The surface this binder covered ran across two helices, the loop between them and the edge of a beta strand, with greasy side chains set among charged and polar ones. It belonged to an HU family DNA-binding protein from a Gammaproteobacteria bacterium.

The target sequence: MKKTPSESPAGPVMRADIEQRFRNNLNMTVFGAKAMAAAILDIYCRHLVSGNTIEMRTVGKIESRYRTPRRHHLVTEGRTRMTPAHRVLRFSPSLKLRARMLEHHRENDAEEA

The starting design, a 69-residue minibinder: HVRLRVYEEDGSLYLEKVKDSGEKVVLRIKDNKVFIYKNGELVYEVSASEDDPESVFKKAMDKFYDLIQ

Modelled complex:
């Protein structure tokens, strides 16, 4: 019997996979799960664009950080240029996730031995 | 500094924000329903079982977003 997509993923997580999780774990209808996935992704985007942080318990956090304007000197032009302020995203894994990743690595090493 | 917390508990998905005022706003999702609480008091509840889920859930999320500003 074939395993569920969550047990042996070979490619990226698709939106349909998230929708299936909502159906299975939150007891939602097919159409409800589609609508909720869209709504949550929208909230993620709006919150991050506003410069805020999303913390996902046991997984990690996504931070929206400003980078301040930078000056740099263009030697060939004899001028100072400004890199404008801009926003970057950073993912920081939780300690729990890091521990799980380390445990998985040790299992693979033991199997190869 | 401002943090939105996302977690699952007992078959519900929660989105939680503690505002600078100390007020806690929580959105809970289960059973095709959305619940919004302020400091533990239910202030908004909708179900999309008989309605258009896209419109219902979008409105609920917009309400939540406004409350956490």
């Amino acid at each position: 019997m074939k395993k569920t997509p969550s047990e042996s993923p070979a490619g990226p997580v698709m939106r349909a996979d998230i929708e299936q999780r909502f159906r299975n774990n939150l007891n939602m209808t097919v159409f409800g799960a589609k609508a909720m996935a869209a709504a949550i992704l929208d909230i993620y985007c709006r919150h991050l664009v506003s410069g805020n942080t999303i913390e996902m318990r046991t997984v990690g956090k996504i931070e929206s950080r400003y980078r301040t304007p930078r000056r740099h000197h263009l030697v060939t032009e004899g001028r100072t240029r400004m890199t404008p302020a801009h926003r970057v995203l950073r993912f920081s894994p939780s300690l729990k996730l890091r521990a799980r990743m380390l445990e998985h690595h040790r299992e693979n090493d033991a199997e190869e031995a | 500094h401002v943090r939105l917390r996302v977690y699952e508990e007992d078959g519900s998905l929660y989105l939680e924000k503690v505002k600078d005022s100390g007020e806690k706003v929580v959105l809970r999702i289960k059973d095709n329903k959305v619940f919004i609480y302020k400091n533990g008091e239910l202030v908004y509840e909708v179900s999309a079982s008989e309605d258009d889920p896209e419109s219902v859930f979008k409105k609920a999320m917009d309400k939540f977003y406004d409350l956490i500003q």

None of these binders was ever made or assayed, so every structure and outcome here is computed.

In the starting model, the binder's first strand paired with the target's strand, its Leu4 and Val6 making backbone hydrogen bonds along target Thr53, Glu55 and Arg57. The binder's helix laid Phe57, Met61 and Tyr65 against a target helix. A script chose the changes, and each variant was built on and compared with the best design so far, the incumbent.

Leu4Phe made the binder far inferior to the incumbent in predicted binding. The leucine had rested against target His47 while its backbone bonded to target Thr53 and Glu55. With phenylalanine, no reliable bound arrangement emerged. The ring may have been too bulky to let the strands meet.

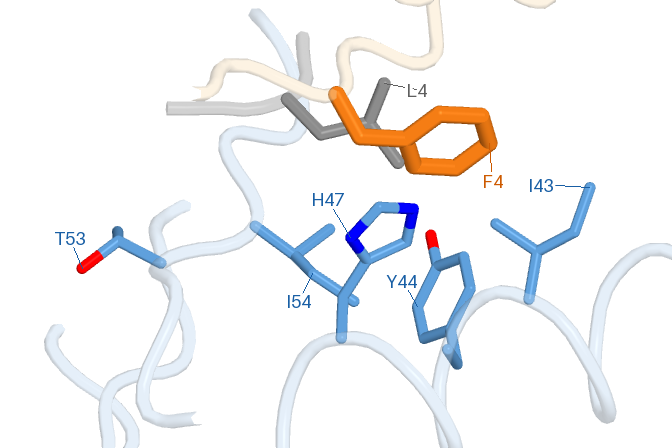
Leu4Phe, with the old side chain in gray, the new one in orange, and target residues including Ile43, His47 and Thr53 in blue. These views use one predicted model apiece and draw its polar contacts as dashes; only those that persist from model to model count as bonds in the text.

Carrying Leu4Asp, Gly11Ser, Leu13Asp and Leu15Tyr, the binder was expected to attach far less firmly, and it could not be placed with confidence. Binder Leu13 had leaned on target Phe22 and Leu26, while Gly11 and Leu15 only grazed the target. Putting charge where leucines had packed was plausibly costly, though the blame could not be divided.

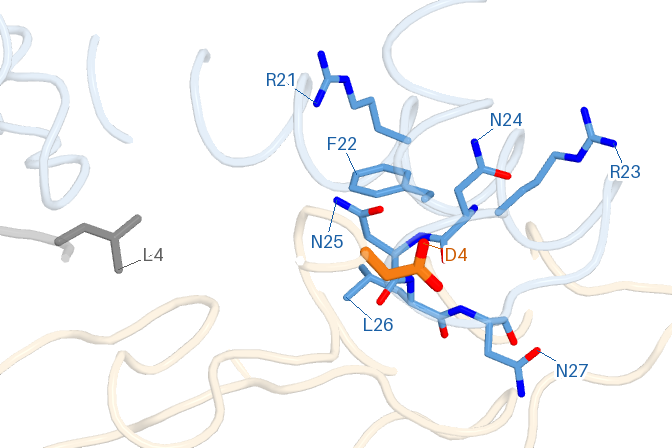
Leu4Asp, with the variant laid onto the earlier design's pose and target residues Arg21 through Asn27 drawn.

Val6Thr came back with a predicted loss of affinity. The valine had nestled against target Tyr44 and Met56. Threonine kept the strand pairing and added hydrogen bonds to target Tyr44 and the Glu55 backbone, but lost the Met56 contact. A hydroxyl gives up water when it is buried, and the new bonds may not have repaid that cost.

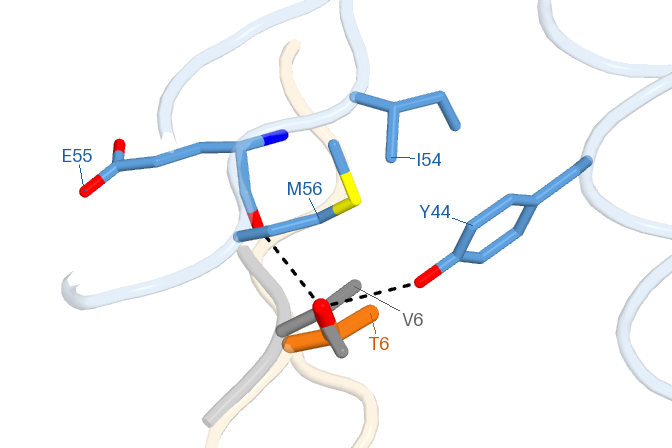
Val6Thr beside target Tyr44, Ile54, Glu55 and Met56.

With Leu4Glu, Leu15Arg, Val34Ala and Pro53Ile, the binder was modelled as binding much less readily. Besides replacing Leu4 on the paired strand, this removed the proline that met target Phe31 and Gly32, and altered residues that had brushed target Ile43 and Met36. No trustworthy complex remained to show which change mattered.

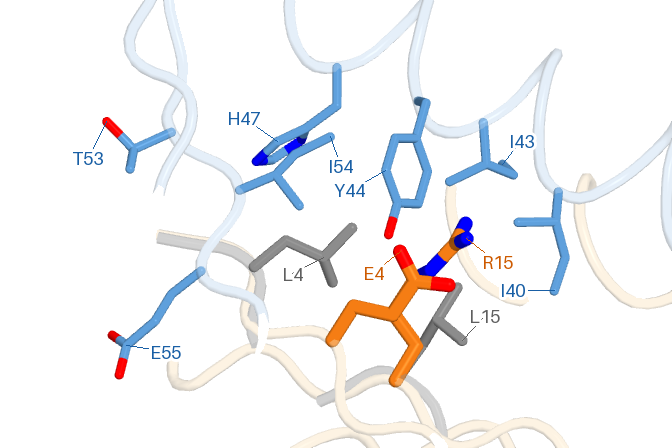
Leu4Glu and Leu15Arg, laid onto the earlier design's pose near target Ile40, Ile43, Tyr44 and His47.

Leu4Tyr yielded a far looser binder in the prediction. Leucine had fitted beside target His47, but the tyrosine variant found no convincing seat. As with phenylalanine, the likely trouble was a large, rigid ring in a space suited to a smaller side chain.

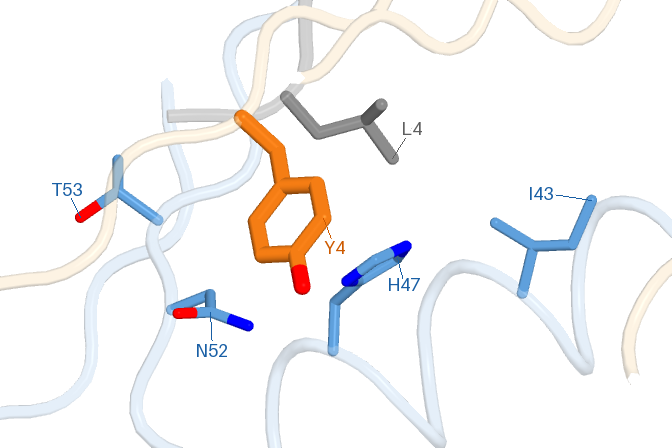
Leu4Tyr with target Ile43, His47, Asn52 and Thr53.

Arg5Leu raised predicted binding, and this variant became the incumbent. Arginine had formed a salt bridge with target Glu55; leucine gave that up but still lay against the same residue. Exposed salt bridges are often worth little, and leucine may have supplied the packing with less flexibility and no positive charge near target Arg57.

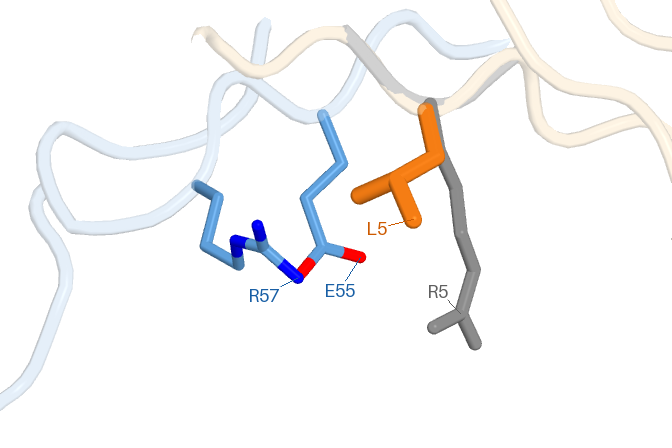
Arg5Leu next to target Glu55 and Arg57.

Leu4Ala, Ser12Lys, Lys58Ser and Tyr65Glu together left the binder far behind the incumbent in computed binding, with no dependable placement. Binder Ser12 and Lys58 had made little or no contact, but Tyr65 had lain across target Ile43 and Arg46 and hydrogen-bonded to Ser50. Losing it while shortening Leu4 probably weakened both helix and strand contacts.

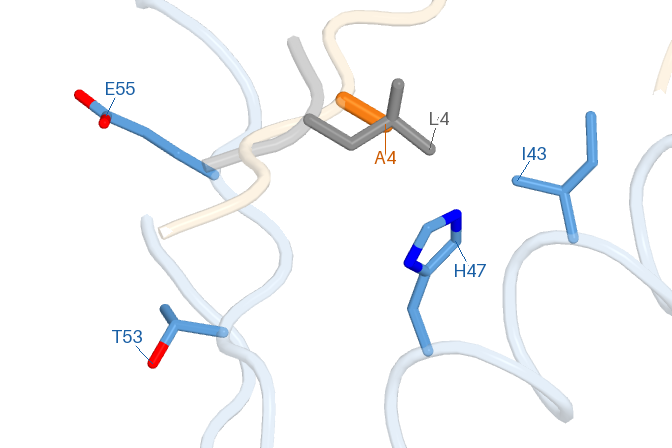
Leu4Ala among target Ile43, His47, Thr53 and Glu55.

Carrying Glu54Asp, the binder was predicted to hold on less firmly. Both side chains only skimmed target Ala35, so the local contacts did not explain the drop. Elsewhere, binder Asn32 lost its packing against target Thr29, and binder Tyr65 its hydrogen bond to target Ser50. Aspartate is generally less at home in a helix, so a small shift was possible.

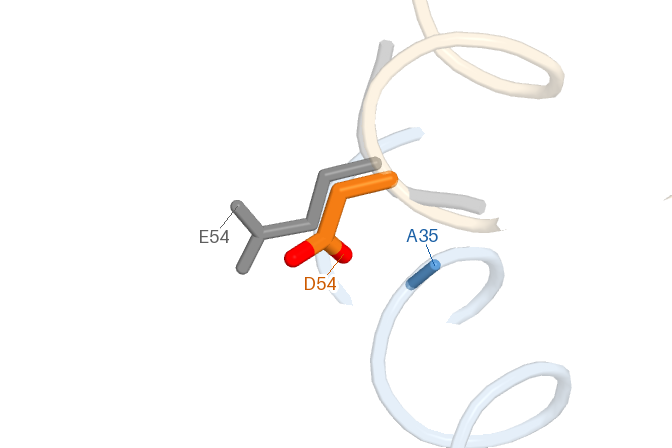
Glu54Asp near target Ala35.

Val2Gln with Leu4Tyr registered a large loss of predicted affinity. Binder Val2 had touched target Asn52 and paired with the backbone of target Thr53, and the variant had no credible bound position. Leu4Tyr had done comparable damage alone, leaving the glutamine's effect unknown.

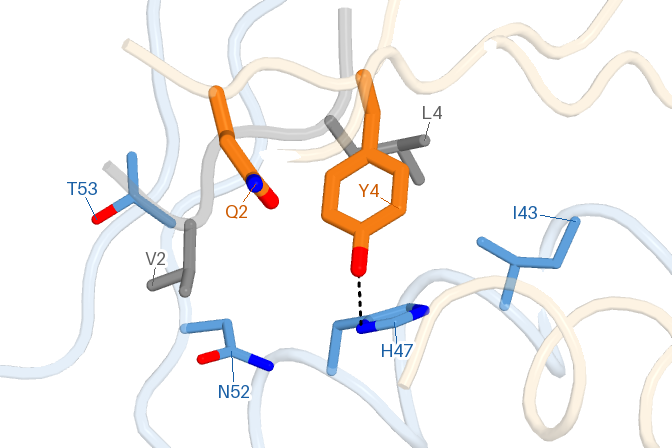
Leu4Tyr and Val2Gln with target Ile43, His47, Asn52 and Thr53.

Given Val2Asn, Ile29Phe, Lys30Tyr and Asn32Ser, the binder was expected to bind about as before. Its Asn2 reached target His47, and its Phe29 met target Met36, Ala39 and Ile40, where isoleucine had met Met28 and Met36. Binder position 30 stayed peripheral. However, Ser32 dropped the hydrogen bonds to target Thr29, and binder Leu13 left target Phe22 and Leu26 for Ile40. Gains and losses apparently cancelled, and the incumbent stayed.

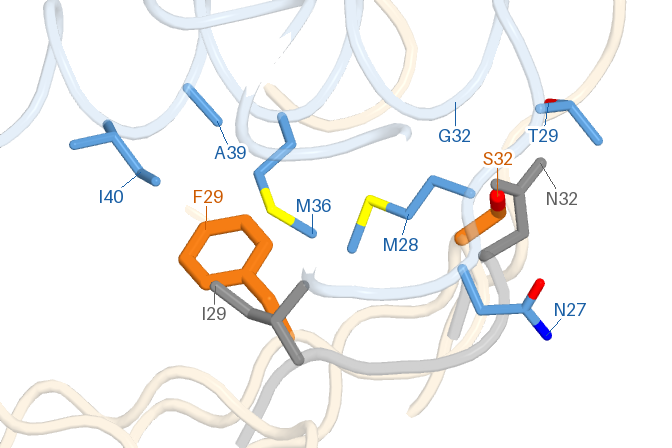
Ile29Phe and Asn32Ser with target residues including Met28, Thr29, Met36 and Ile40.

Phe57Asn produced a much looser binder in the model. The phenylalanine had spread over target Met28, Gly32, Ala35 and Met36, whereas asparagine reached only Met36. Binder Pro53 also lost touch with target Gly32. Glycine and alanine leave a shallow hollow on a helix, which a broad ring presumably filled better than a short polar amide.

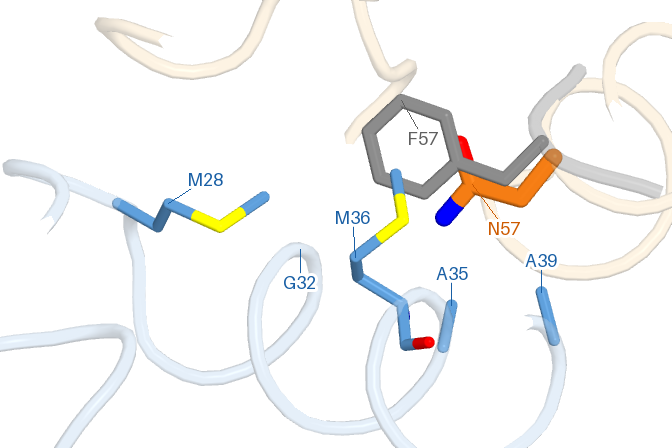
Phe57Asn facing target Met28, Gly32, Ala35, Met36 and Ala39.

Glu50Asp kept predicted binding steady and was not adopted on its own. Neither side chain made lasting contact with the target from this binder loop, and the charge was unchanged.

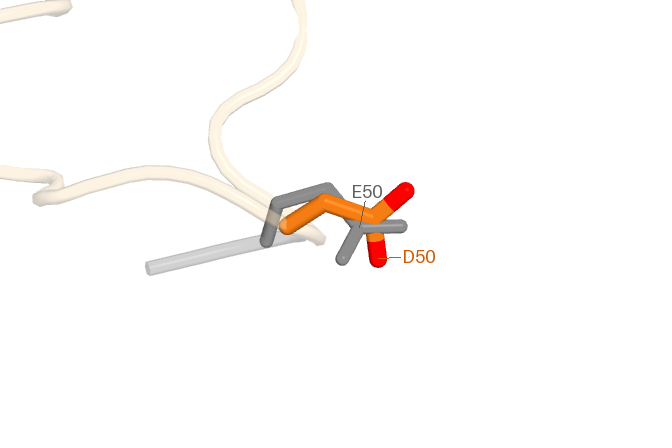
Glu50Asp, with no target residue close enough to be drawn.

Val2Ala, Arg3Lys, Glu9Gln and Leu13Asp made the binder's predicted grip far inferior to the incumbent's, and its position became uncertain. Binder Val2 had touched target Asn52, Arg3 had formed a salt bridge with target Glu55, and Glu9 had no regular partner. Aspartate in place of Leu13, facing greasy target Phe22 and Leu26, was a chemical mismatch, but that change was never tried alone.

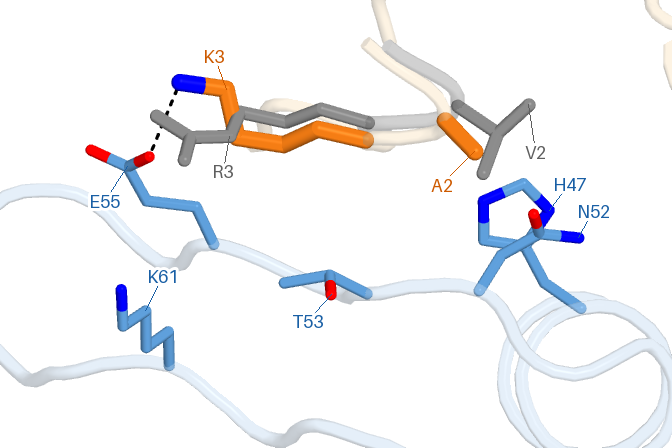
Arg3Lys and Val2Ala near target His47, Asn52, Thr53, Glu55 and Lys61.

Carrying Glu45Lys, the binder was expected to attach with about equal firmness, so the incumbent stood. This position on the binder's fifth strand had no persistent target contact before or after, which probably explained why even a charge reversal went unnoticed.

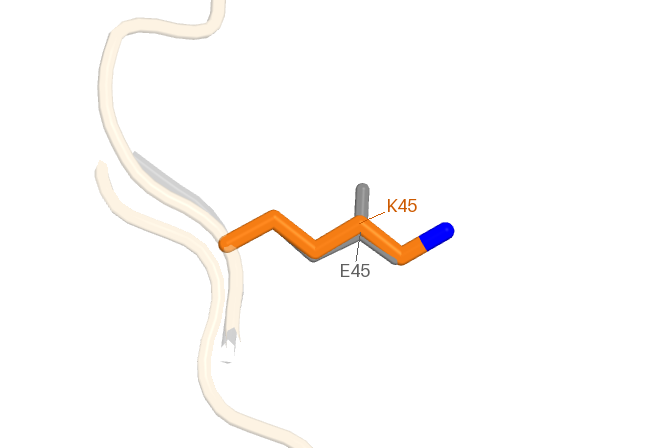
Glu45Lys, with no target residue near enough to show.

Glu8Leu with Asn32Gln brought a computed loss of affinity. In the incumbent, binder Glu8 formed a salt bridge with target Arg21, while leucine merely brushed target Leu26. Gln32 kept the hydrogen bonds to target Thr29 and added contact with target Met28, which binder Ile29 lost. Either the missing charge pair or the rearranged packing could have been responsible.

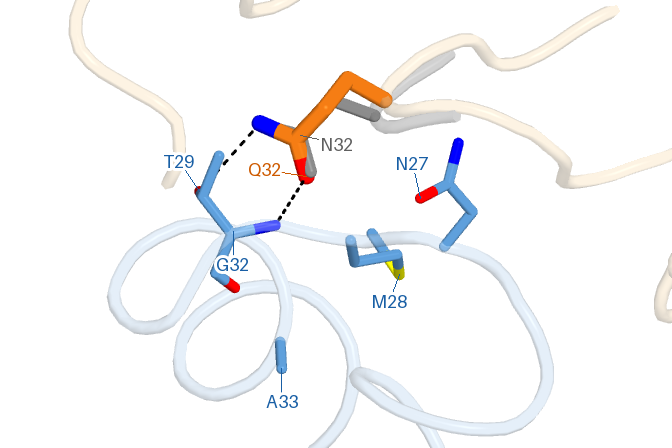
Asn32Gln beside target Asn27, Met28, Thr29, Gly32 and Ala33.

With Arg3Pro and Glu50Asp, the binder was predicted to bind more readily, and both changes were carried forward. Proline traded the salt bridge to target Glu55 for packing against both Thr53 and Glu55. Binder Leu4 gained contact with target Ile54, although binder Val2 let go of target Asn52 and Thr53. Asp50 still had no steady contact and had been neutral alone, so proline was the likely cause, perhaps by stiffening the entry to the paired strand.

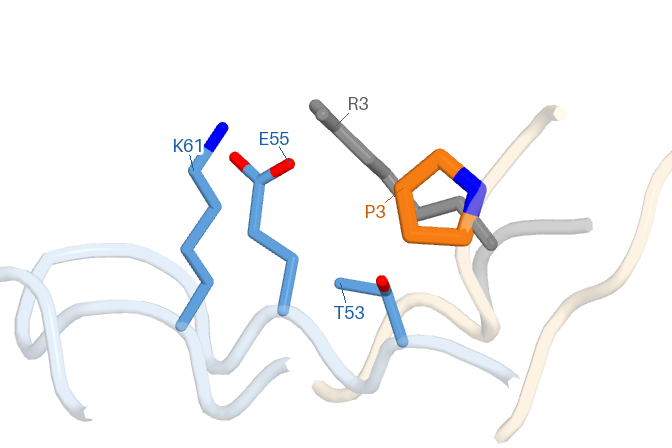
Arg3Pro with target Thr53, Glu55 and Lys61.

Val18Ile, Leu27Ala, Val43Ile and Asp52Asn yielded a tighter predicted binder, which became the incumbent. None of these binder positions touched the target consistently, before or after. Elsewhere, binder Leu5 gained packing against target Arg57, Pro53 against target Ala35, and Tyr65 against target His47. Binder Ile29 lost target Ile40, and Tyr65 lost its bond to target Ser50. The fold may have settled differently, but no single change could be credited.

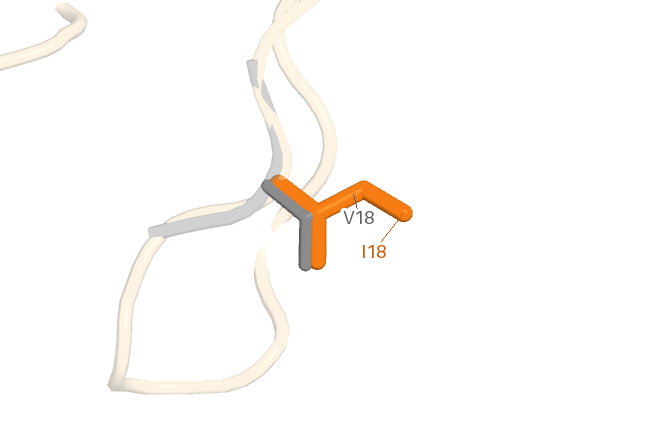
Val18Ile, with no target residue within drawing range.

That variant was the best overall, with far better predicted binding than the starting design. It carried Arg3Pro, Arg5Leu, Val18Ile, Leu27Ala, Val43Ile, Glu50Asp and Asp52Asn.

Its sequence: HVPLLVYEEDGSLYLEKIKDSGEKVVARIKDNKVFIYKNGELIYEVSASDDNPESVFKKAMDKFYDLIQ

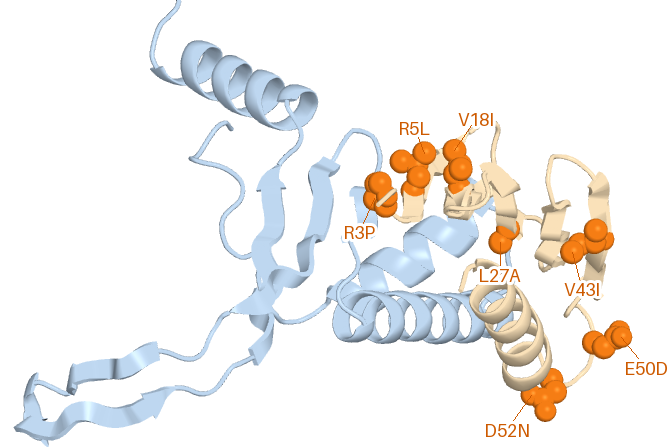
The whole final complex, with the target in pale blue, the binder in pale orange, and side chains that differ from the start as orange spheres.

For this target, the predictions favored a binder strand paired along target Thr53 to Arg57 and lined with modest nonpolar side chains: proline leading in at binder position 3, leucines at 4 and 5, and valine at 6. Packing against target Glu55 appeared to serve better than salt bridges to it. On the binder's helix, they favored a broad hydrophobic ring at 57 over target Gly32 and Ala35. The best model also kept binder Leu13, Ile29, Pro53, Met61 and Tyr65 on the target's helices and loop, Glu8 paired with target Arg21, and Asn32 bonded to target Thr29, though none of these was tested alone.

The clearest things to avoid were aromatic rings at binder position 4, threonine at 6 and a small polar residue at 57. Acids at 4 or 13, and alanine at 4, also accompanied large predicted losses, but only alongside other changes.